The target is a bacterial protein containing a DUF3783 domain, and the binder is a nanobody. The site combines a long helix near the target's C-terminus with a neighbouring strand and the segment that joins them.

Target sequence: MRSGIILMYNCSGPEFSKLRQIFAMLRMRMRPVSPEQYHVSLEKLAQGKGEDAPAPESVPEAIPEAMLVFCGLNQALLHQVLEVIRLAKLPPIPLKAVLTETNREWDTLQLREELLKEQAAIWEQQEKKDD

Starting nanobody, numbered sequentially along the chain: DVQLVESGGGLVQPGGSLRLSCAASGFTFSDYLMGWFRQAPGKEREFIGAIGWISGNIFYAVSEWGRFTISRDNSKNTLYLQMNSLRPEDTAVYYCAAIDRKNLGTRSRFEYWGQGTLVTVSS

Computed backbone of the complex, before any changes:
Amino acid sequence: MRSGIILMYNCSGPEFSKLRQIFAMLRMRMRPVSPEQYHVSLEKLAQGKGEDAPAPESVPEAIPEAMLVFCGLNQALLHQVLEVIRLAKLPPIPLKAVLTETNREWDTLQLREELLKEQAAIWEQQEKKDD
Amino acid sequence: DVQLVESGGGLVQPGGSLRLSCAASGFTFSDYLMGWFRQAPGKEREFIGAIGWISGNIFYAVSEWGRFTISRDNSKNTLYLQMNSLRPEDTAVYYCAAIDRKNLGTRSRFEYWGQGTLVTVSS
């Protein structure tokens, strides 16, 4: 697998130029996602079909978090990418996901909701130390 | 039905490395939040970190976990804990645990637990 695809949310500012350089160096295809595309399934966004979809009835507000969705990466490349991001000292990217059989038909807002549930559950485990 | 089986524990010298595995069966592995815990003799069980079913994130406990890396391989239904620069205070039984994403919410609790694998760090 020569290339993977990365859906990118709120990672366009100059503070993320190193992130874009990393993805380019690793031959990853970067696909920015805008609020006009949040209704499109993750699978179609990964395929580059976000602009082919019918326009939404209303454009939702942009999500506030930076988010990355990794699509079509083998395990070795995913590990490499995550490690390079971790060492790059970028601004926080709180939401990261992998495109899966389970979530491929979800849209962006569904994905975000589920990621936030995961983070809350993990945070609760850390706070249970006081029990 | 659901089984989590840890392996890879053993005796290791200080400064050494060890990789633990947690083989999962009886459920759709990719739908579960997976976590690692440890329990040293005479101490309460301690959360190490978790990794989400839809994220590649490794979630570390705040101050101590830079030496440890959590990963998962959904094609092999396996969760991993890579431990580097081991110290005698890392001696503990290490447990993997799982919770179905459908049970995430108020007061989420890990539902399934392995029986643990012993790690001893000693000269």

At the start, CDR2 lies against target Val98, Thr102 and Glu118, while CDR3 follows the helix from Glu114 to Gln125. Nothing here is measured: the structures are predictions, and every binding outcome is inferred from them. Each variant is built on and compared with the template, the best design so far.

N57S/G105T has much higher predicted affinity and becomes the template. In CDR2, Asn57 only grazes target Pro94 and Lys96, whereas Ser57 hydrogen-bonds to Glu118. CDR3 position 105 trades one faint contact, target Glu124, for another, Lys117. CDR2 also settles differently, bringing Ser55 against target Trp106 and Phe59 against Glu118. The new hydroxyl-carboxylate bond plausibly helps, though neither mutation is tested alone.

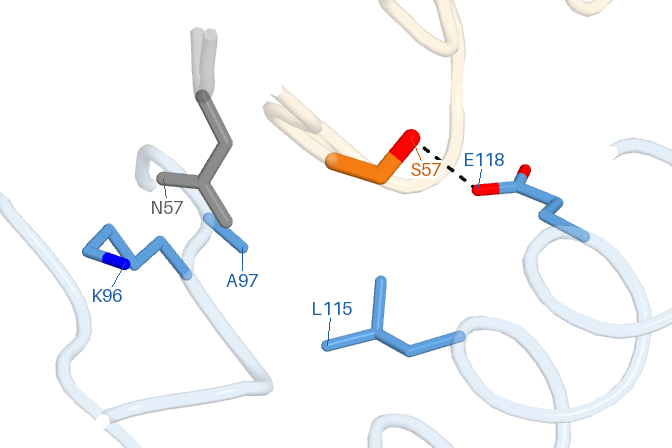
N57S near target Lys96 and Glu118, with the old side chain gray, the new one orange and target residues blue. Here and below, any dashes link polar atoms that lie close in one sampled model; the text counts only contacts that most of the models share.

I54R/R109Y is superior by the score and is carried forward. In CDR2, Arg54 keeps isoleucine's backbone hydrogen bond with target Thr100 and its contact with Thr102, but not that with Trp106. In CDR3, Tyr109 rests against target Lys128, where Arg109 bonded to the backbone of Glu124. A ring may suit the neighbouring lysine better than another positive charge does.

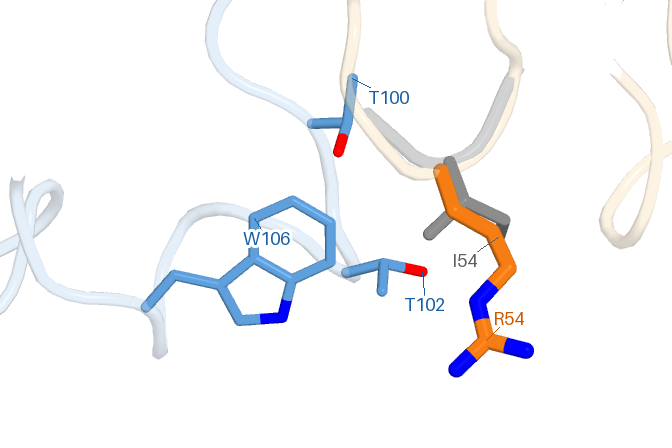
I54R beside target Thr100, Thr102 and Trp106.

R54L/F110T is disfavored by the calculation. Leu54 still contacts target Thr100 and Thr102. In CDR3, however, Phe110 lies against target Ile122 and Gln125 and makes a backbone hydrogen bond with the latter, while the small Thr110 has no lasting contact. Binder Tyr109 also leaves Lys128, so the cost probably arises in CDR3.

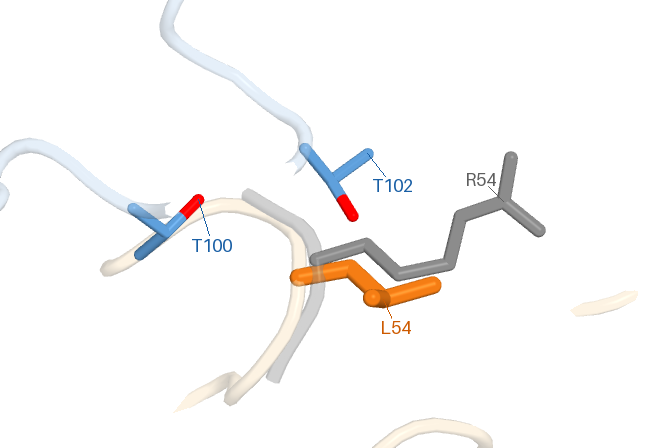
R54L with target Thr100 and Thr102.

With W53H/S108G, predicted affinity is higher, and this variant becomes the template. CDR2 position 53 only brushes target Thr100 with either side chain, and CDR3 position 108 stays loosely against the helix around Ala121 and Glu124. New packing appears elsewhere, between binder Ser55 and target Glu114 and between binder Thr105 and target Lys117. Smaller residues may let the loops sit closer.

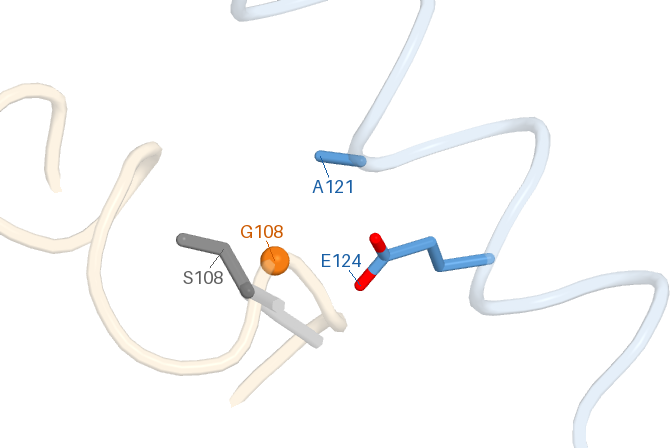
S108G next to target Ala121 and Glu124.

F59T/F110Y is far inferior by the score. Tyr110 preserves the contacts of Phe110. In CDR2, Phe59 spans target Leu115, Glu118, Gln119 and Ile122, but Thr59 reaches only Ile122. Losing a broad ring across this helix face is the likelier cause.

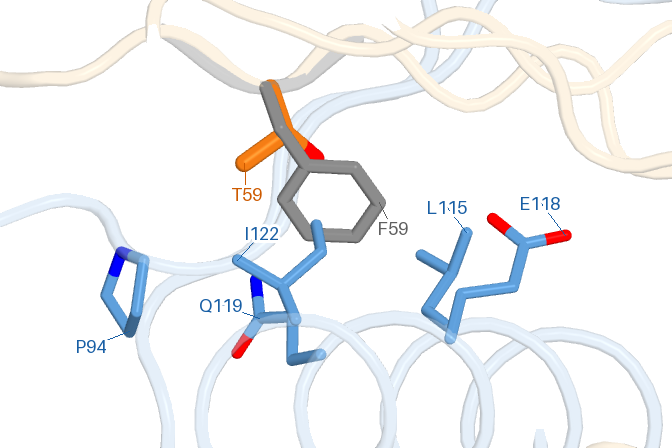
F59T facing target Leu115, Glu118, Gln119 and Ile122.

By the model, R54E/G56Y is much less likely to bind. The variant cannot be placed reliably, so its contacts are unknown. In the template, Arg54 hydrogen-bonds to target Thr102, and Gly56 in CDR2 pairs backbone to backbone with Val98. Such a close approach to the strand may leave no room for tyrosine.

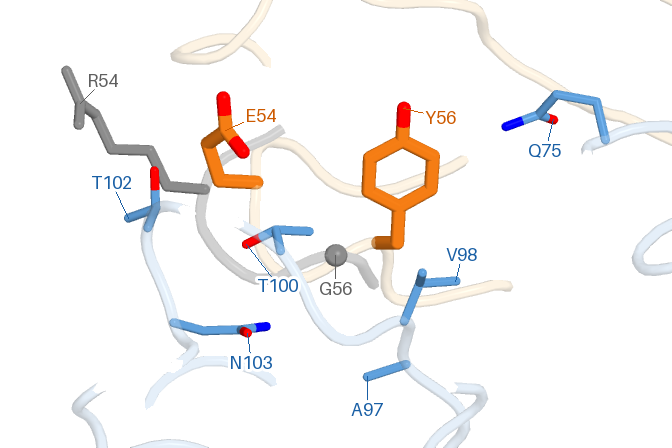
R54E/G56Y near target Val98, Thr100 and Thr102.

S55V/I58W, both in CDR2, lowers predicted affinity sharply. Val55 adds packing against target Leu115 and Glu118 but lacks the hydroxyl with which serine bonds to Glu118. Trp58 keeps isoleucine's backbone pairing with target Lys96 and its contact with Leu78, while exchanging Leu82 for His79 and Val98. Either covering a carboxylate with a nonpolar group or overfilling position 58 could be responsible.

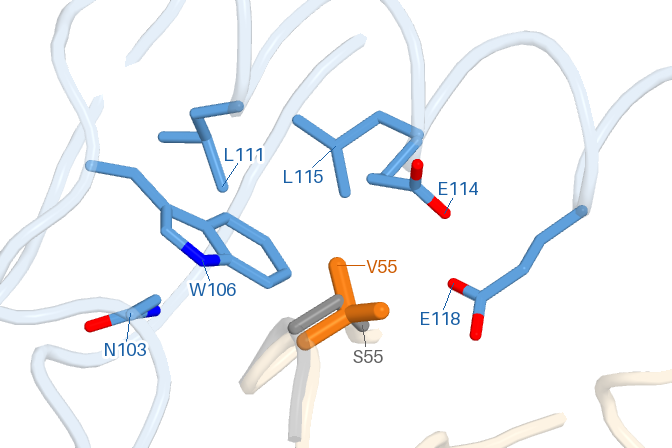
S55V among target Trp106, Glu114, Leu115 and Glu118.

The calculation strongly disfavors G56P/L104K and yields no dependable complex. Proline restricts the backbone and has no amide hydrogen, which could break the pairing of Gly56 with target Val98. In CDR3, Leu104 normally leans on target Lys117 and Glu118, so lysine there might also meet a like charge.

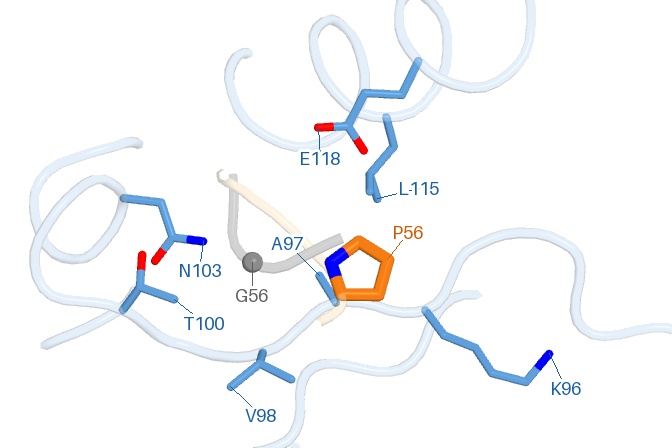
G56P alongside target Lys96, Ala97 and Val98.

H53W/S55G scores as far inferior, and its position on the target is uncertain. Trp53 is compatible with binding in earlier models, which points more toward position 55. Ser55 sits against target Trp106 and Glu114 and bonds to Glu118. Glycine removes that side chain and may loosen the loop.

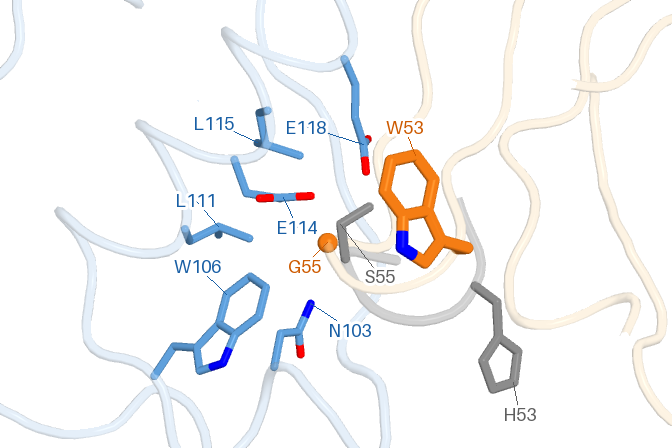
H53W/S55G with target Asn103, Trp106, Glu114 and Glu118.

For S55L/F59N, predicted affinity is much lower. Leu55, like valine, gains packing but gives up the hydrogen bond to target Glu118. Asn59 supplies its own bond to Glu118, yet retains only Ile122 from the surface that phenylalanine covers. A polar contact from position 59 apparently cannot make up for the combined losses.

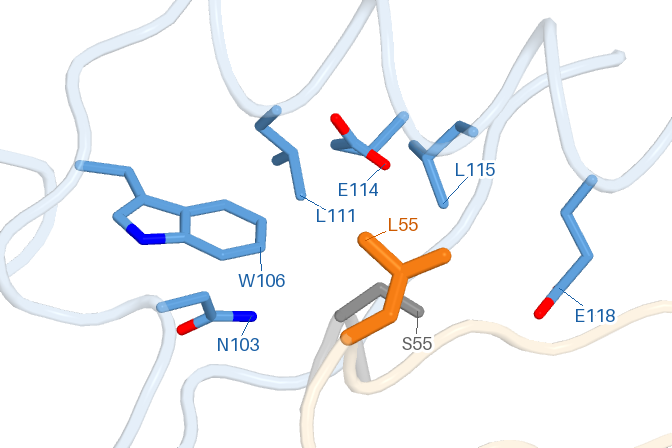
S55L amid target Trp106, Glu114, Leu115 and Glu118.

G56Y/S57R is far less likely to bind, by the model, which finds no convincing arrangement. The template's Gly56 and Ser57 bond to target Val98 and Glu118, linking strand and helix. Large side chains probably cannot fit in that space.

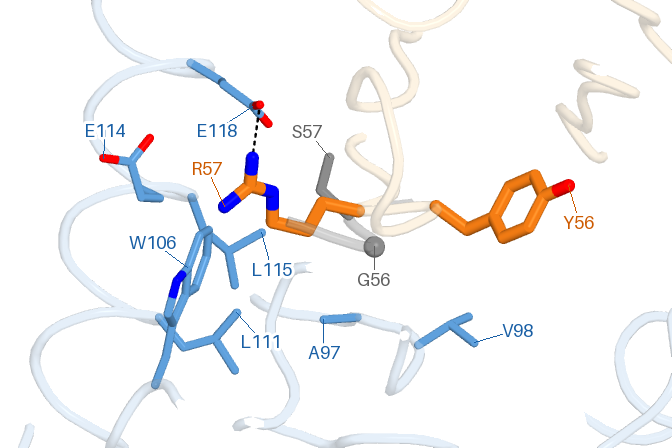
G56Y/S57R near target Val98, Leu115 and Glu118.

G56P/R101L is heavily disfavored by the calculation, again without a trustworthy placement. Proline threatens the backbone pairing with target Val98, and leucine cannot reproduce the salt bridge from CDR3 Arg101 to target Glu114. This variant does not separate the two effects.

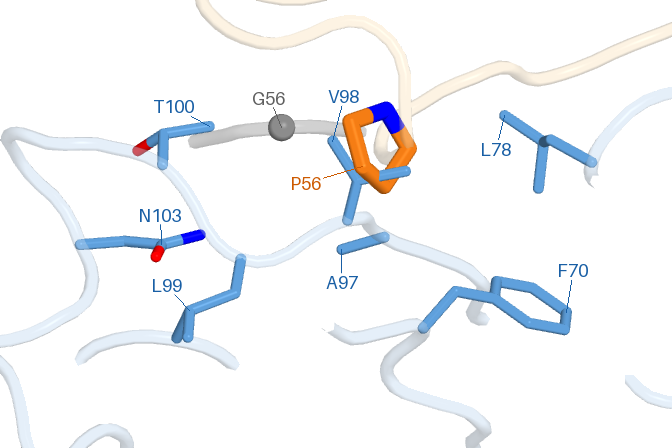
G56P overlaid on the template's pose, beside target Ala97, Val98 and Leu99.

R107Y/F110S has lower predicted affinity. In CDR3, Arg107 only skims target Glu124, and Tyr107 makes no persistent contact. Ser110, like threonine, loses the hold on target Ile122 and Gln125. Binder Ile99 and Glu111 pick up contacts with Gln125, but these do not appear to replace the ring.

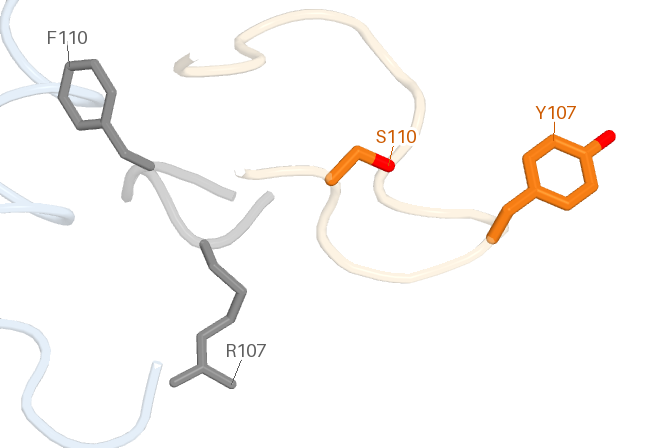
R107Y/F110S, with no target residue near enough to draw.

S57W/F59W is inferior by a wide margin in the score. No reliable complex emerges to explain this. Tryptophan at 57 removes the serine hydroxyl that bonds to target Glu118 and may crowd the site, especially with a larger ring also replacing Phe59 on the helix.

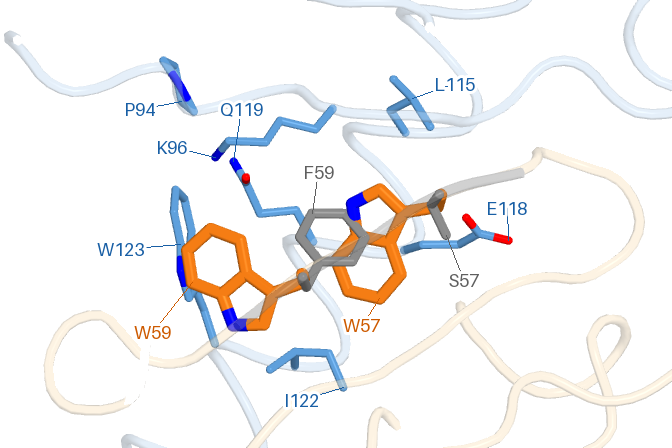
S57W/F59W with target Lys96, Leu115, Glu118 and Ile122.

F59W/R101N leaves predicted affinity essentially unchanged, and the template stays. Trp59 covers the same helix residues as phenylalanine, adds target Leu95 and hydrogen-bonds to Glu118. Asn101 loses the salt bridge to target Glu114. Either both mutations are tolerated or a gain offsets a loss. This suggests that Trp57 is the larger problem in the preceding variant.

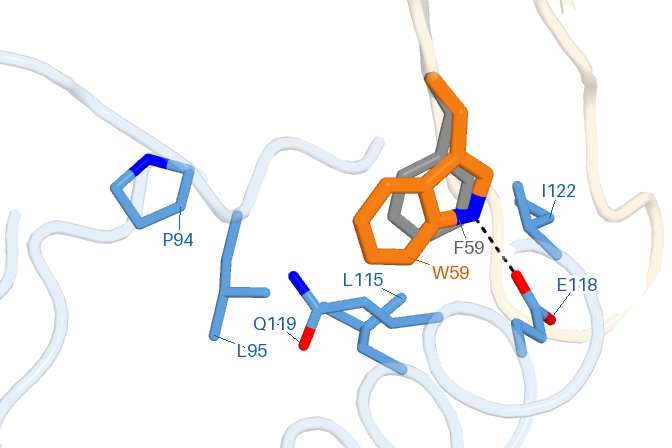
F59W against target Leu95, Leu115, Glu118, Gln119 and Ile122.

S57G/F59R is less likely to bind, according to the model. Gly57 lacks serine's bond to target Glu118. Arg59 bonds to target Gln119 and lies along Gln119 and Ile122, but no longer covers Leu115 or Glu118. Its long side chain seems only a partial substitute for a ring.

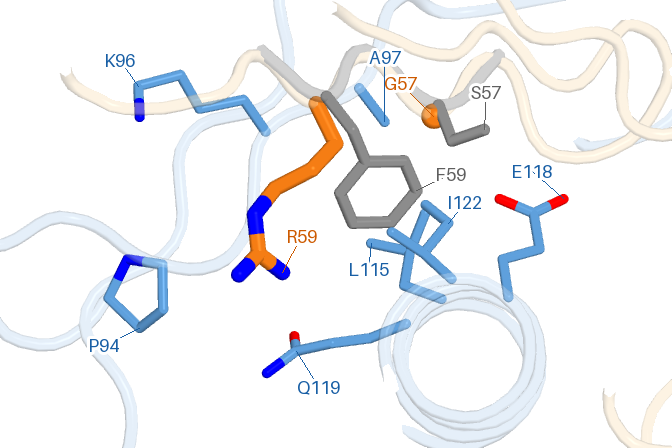
S57G/F59R near target Leu115, Glu118, Gln119 and Ile122.

The best design overall is the template carrying W53H/I54R/N57S/G105T/S108G/R109Y. Its predicted affinity is much higher than that of the start, and its interface is modelled with confidence.

Its sequence: DVQLVESGGGLVQPGGSLRLSCAASGFTFSDYLMGWFRQAPGKEREFIGAIGHRSGSIFYAVSEWGRFTISRDNSKNTLYLQMNSLRPEDTAVYYCAAIDRKNLTTRGYFEYWGQGTLVTVSS

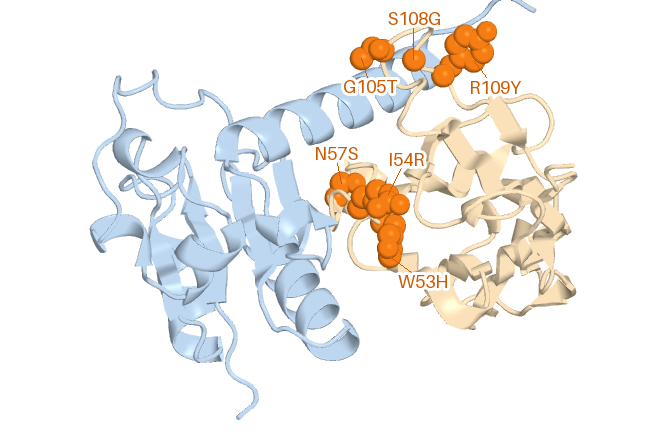
The whole complex, with the target pale blue, the binder pale orange and the side chains that differ from the start as orange spheres.

Against this target, the predictions favor a compact CDR2 lying between strand and helix. Binder Gly56 and Ile58 pair with the backbone of target Val98 and Lys96, and Ile58 also meets the nonpolar Leu78 and Leu82. Small hydroxyl side chains at binder positions 55 and 57 both bond to target Glu118. The helix is best covered by aromatic rings: Phe, or possibly Trp, at 59 across target Leu115 to Ile122, and Phe at 110 on Ile122 and Gln125.

Around this core, binder Arg54 meets target Thr102, Leu104 and Thr105 meet Lys117, and Tyr109 meets Lys128, while the Arg101 salt bridge may be replaceable. The predictions disfavor variants with bulk or proline at 56, a replacement for either serine, or a nonaromatic residue at 59 or 110. Because the mutations come in pairs, each of these preferences is an inference from the pattern across variants.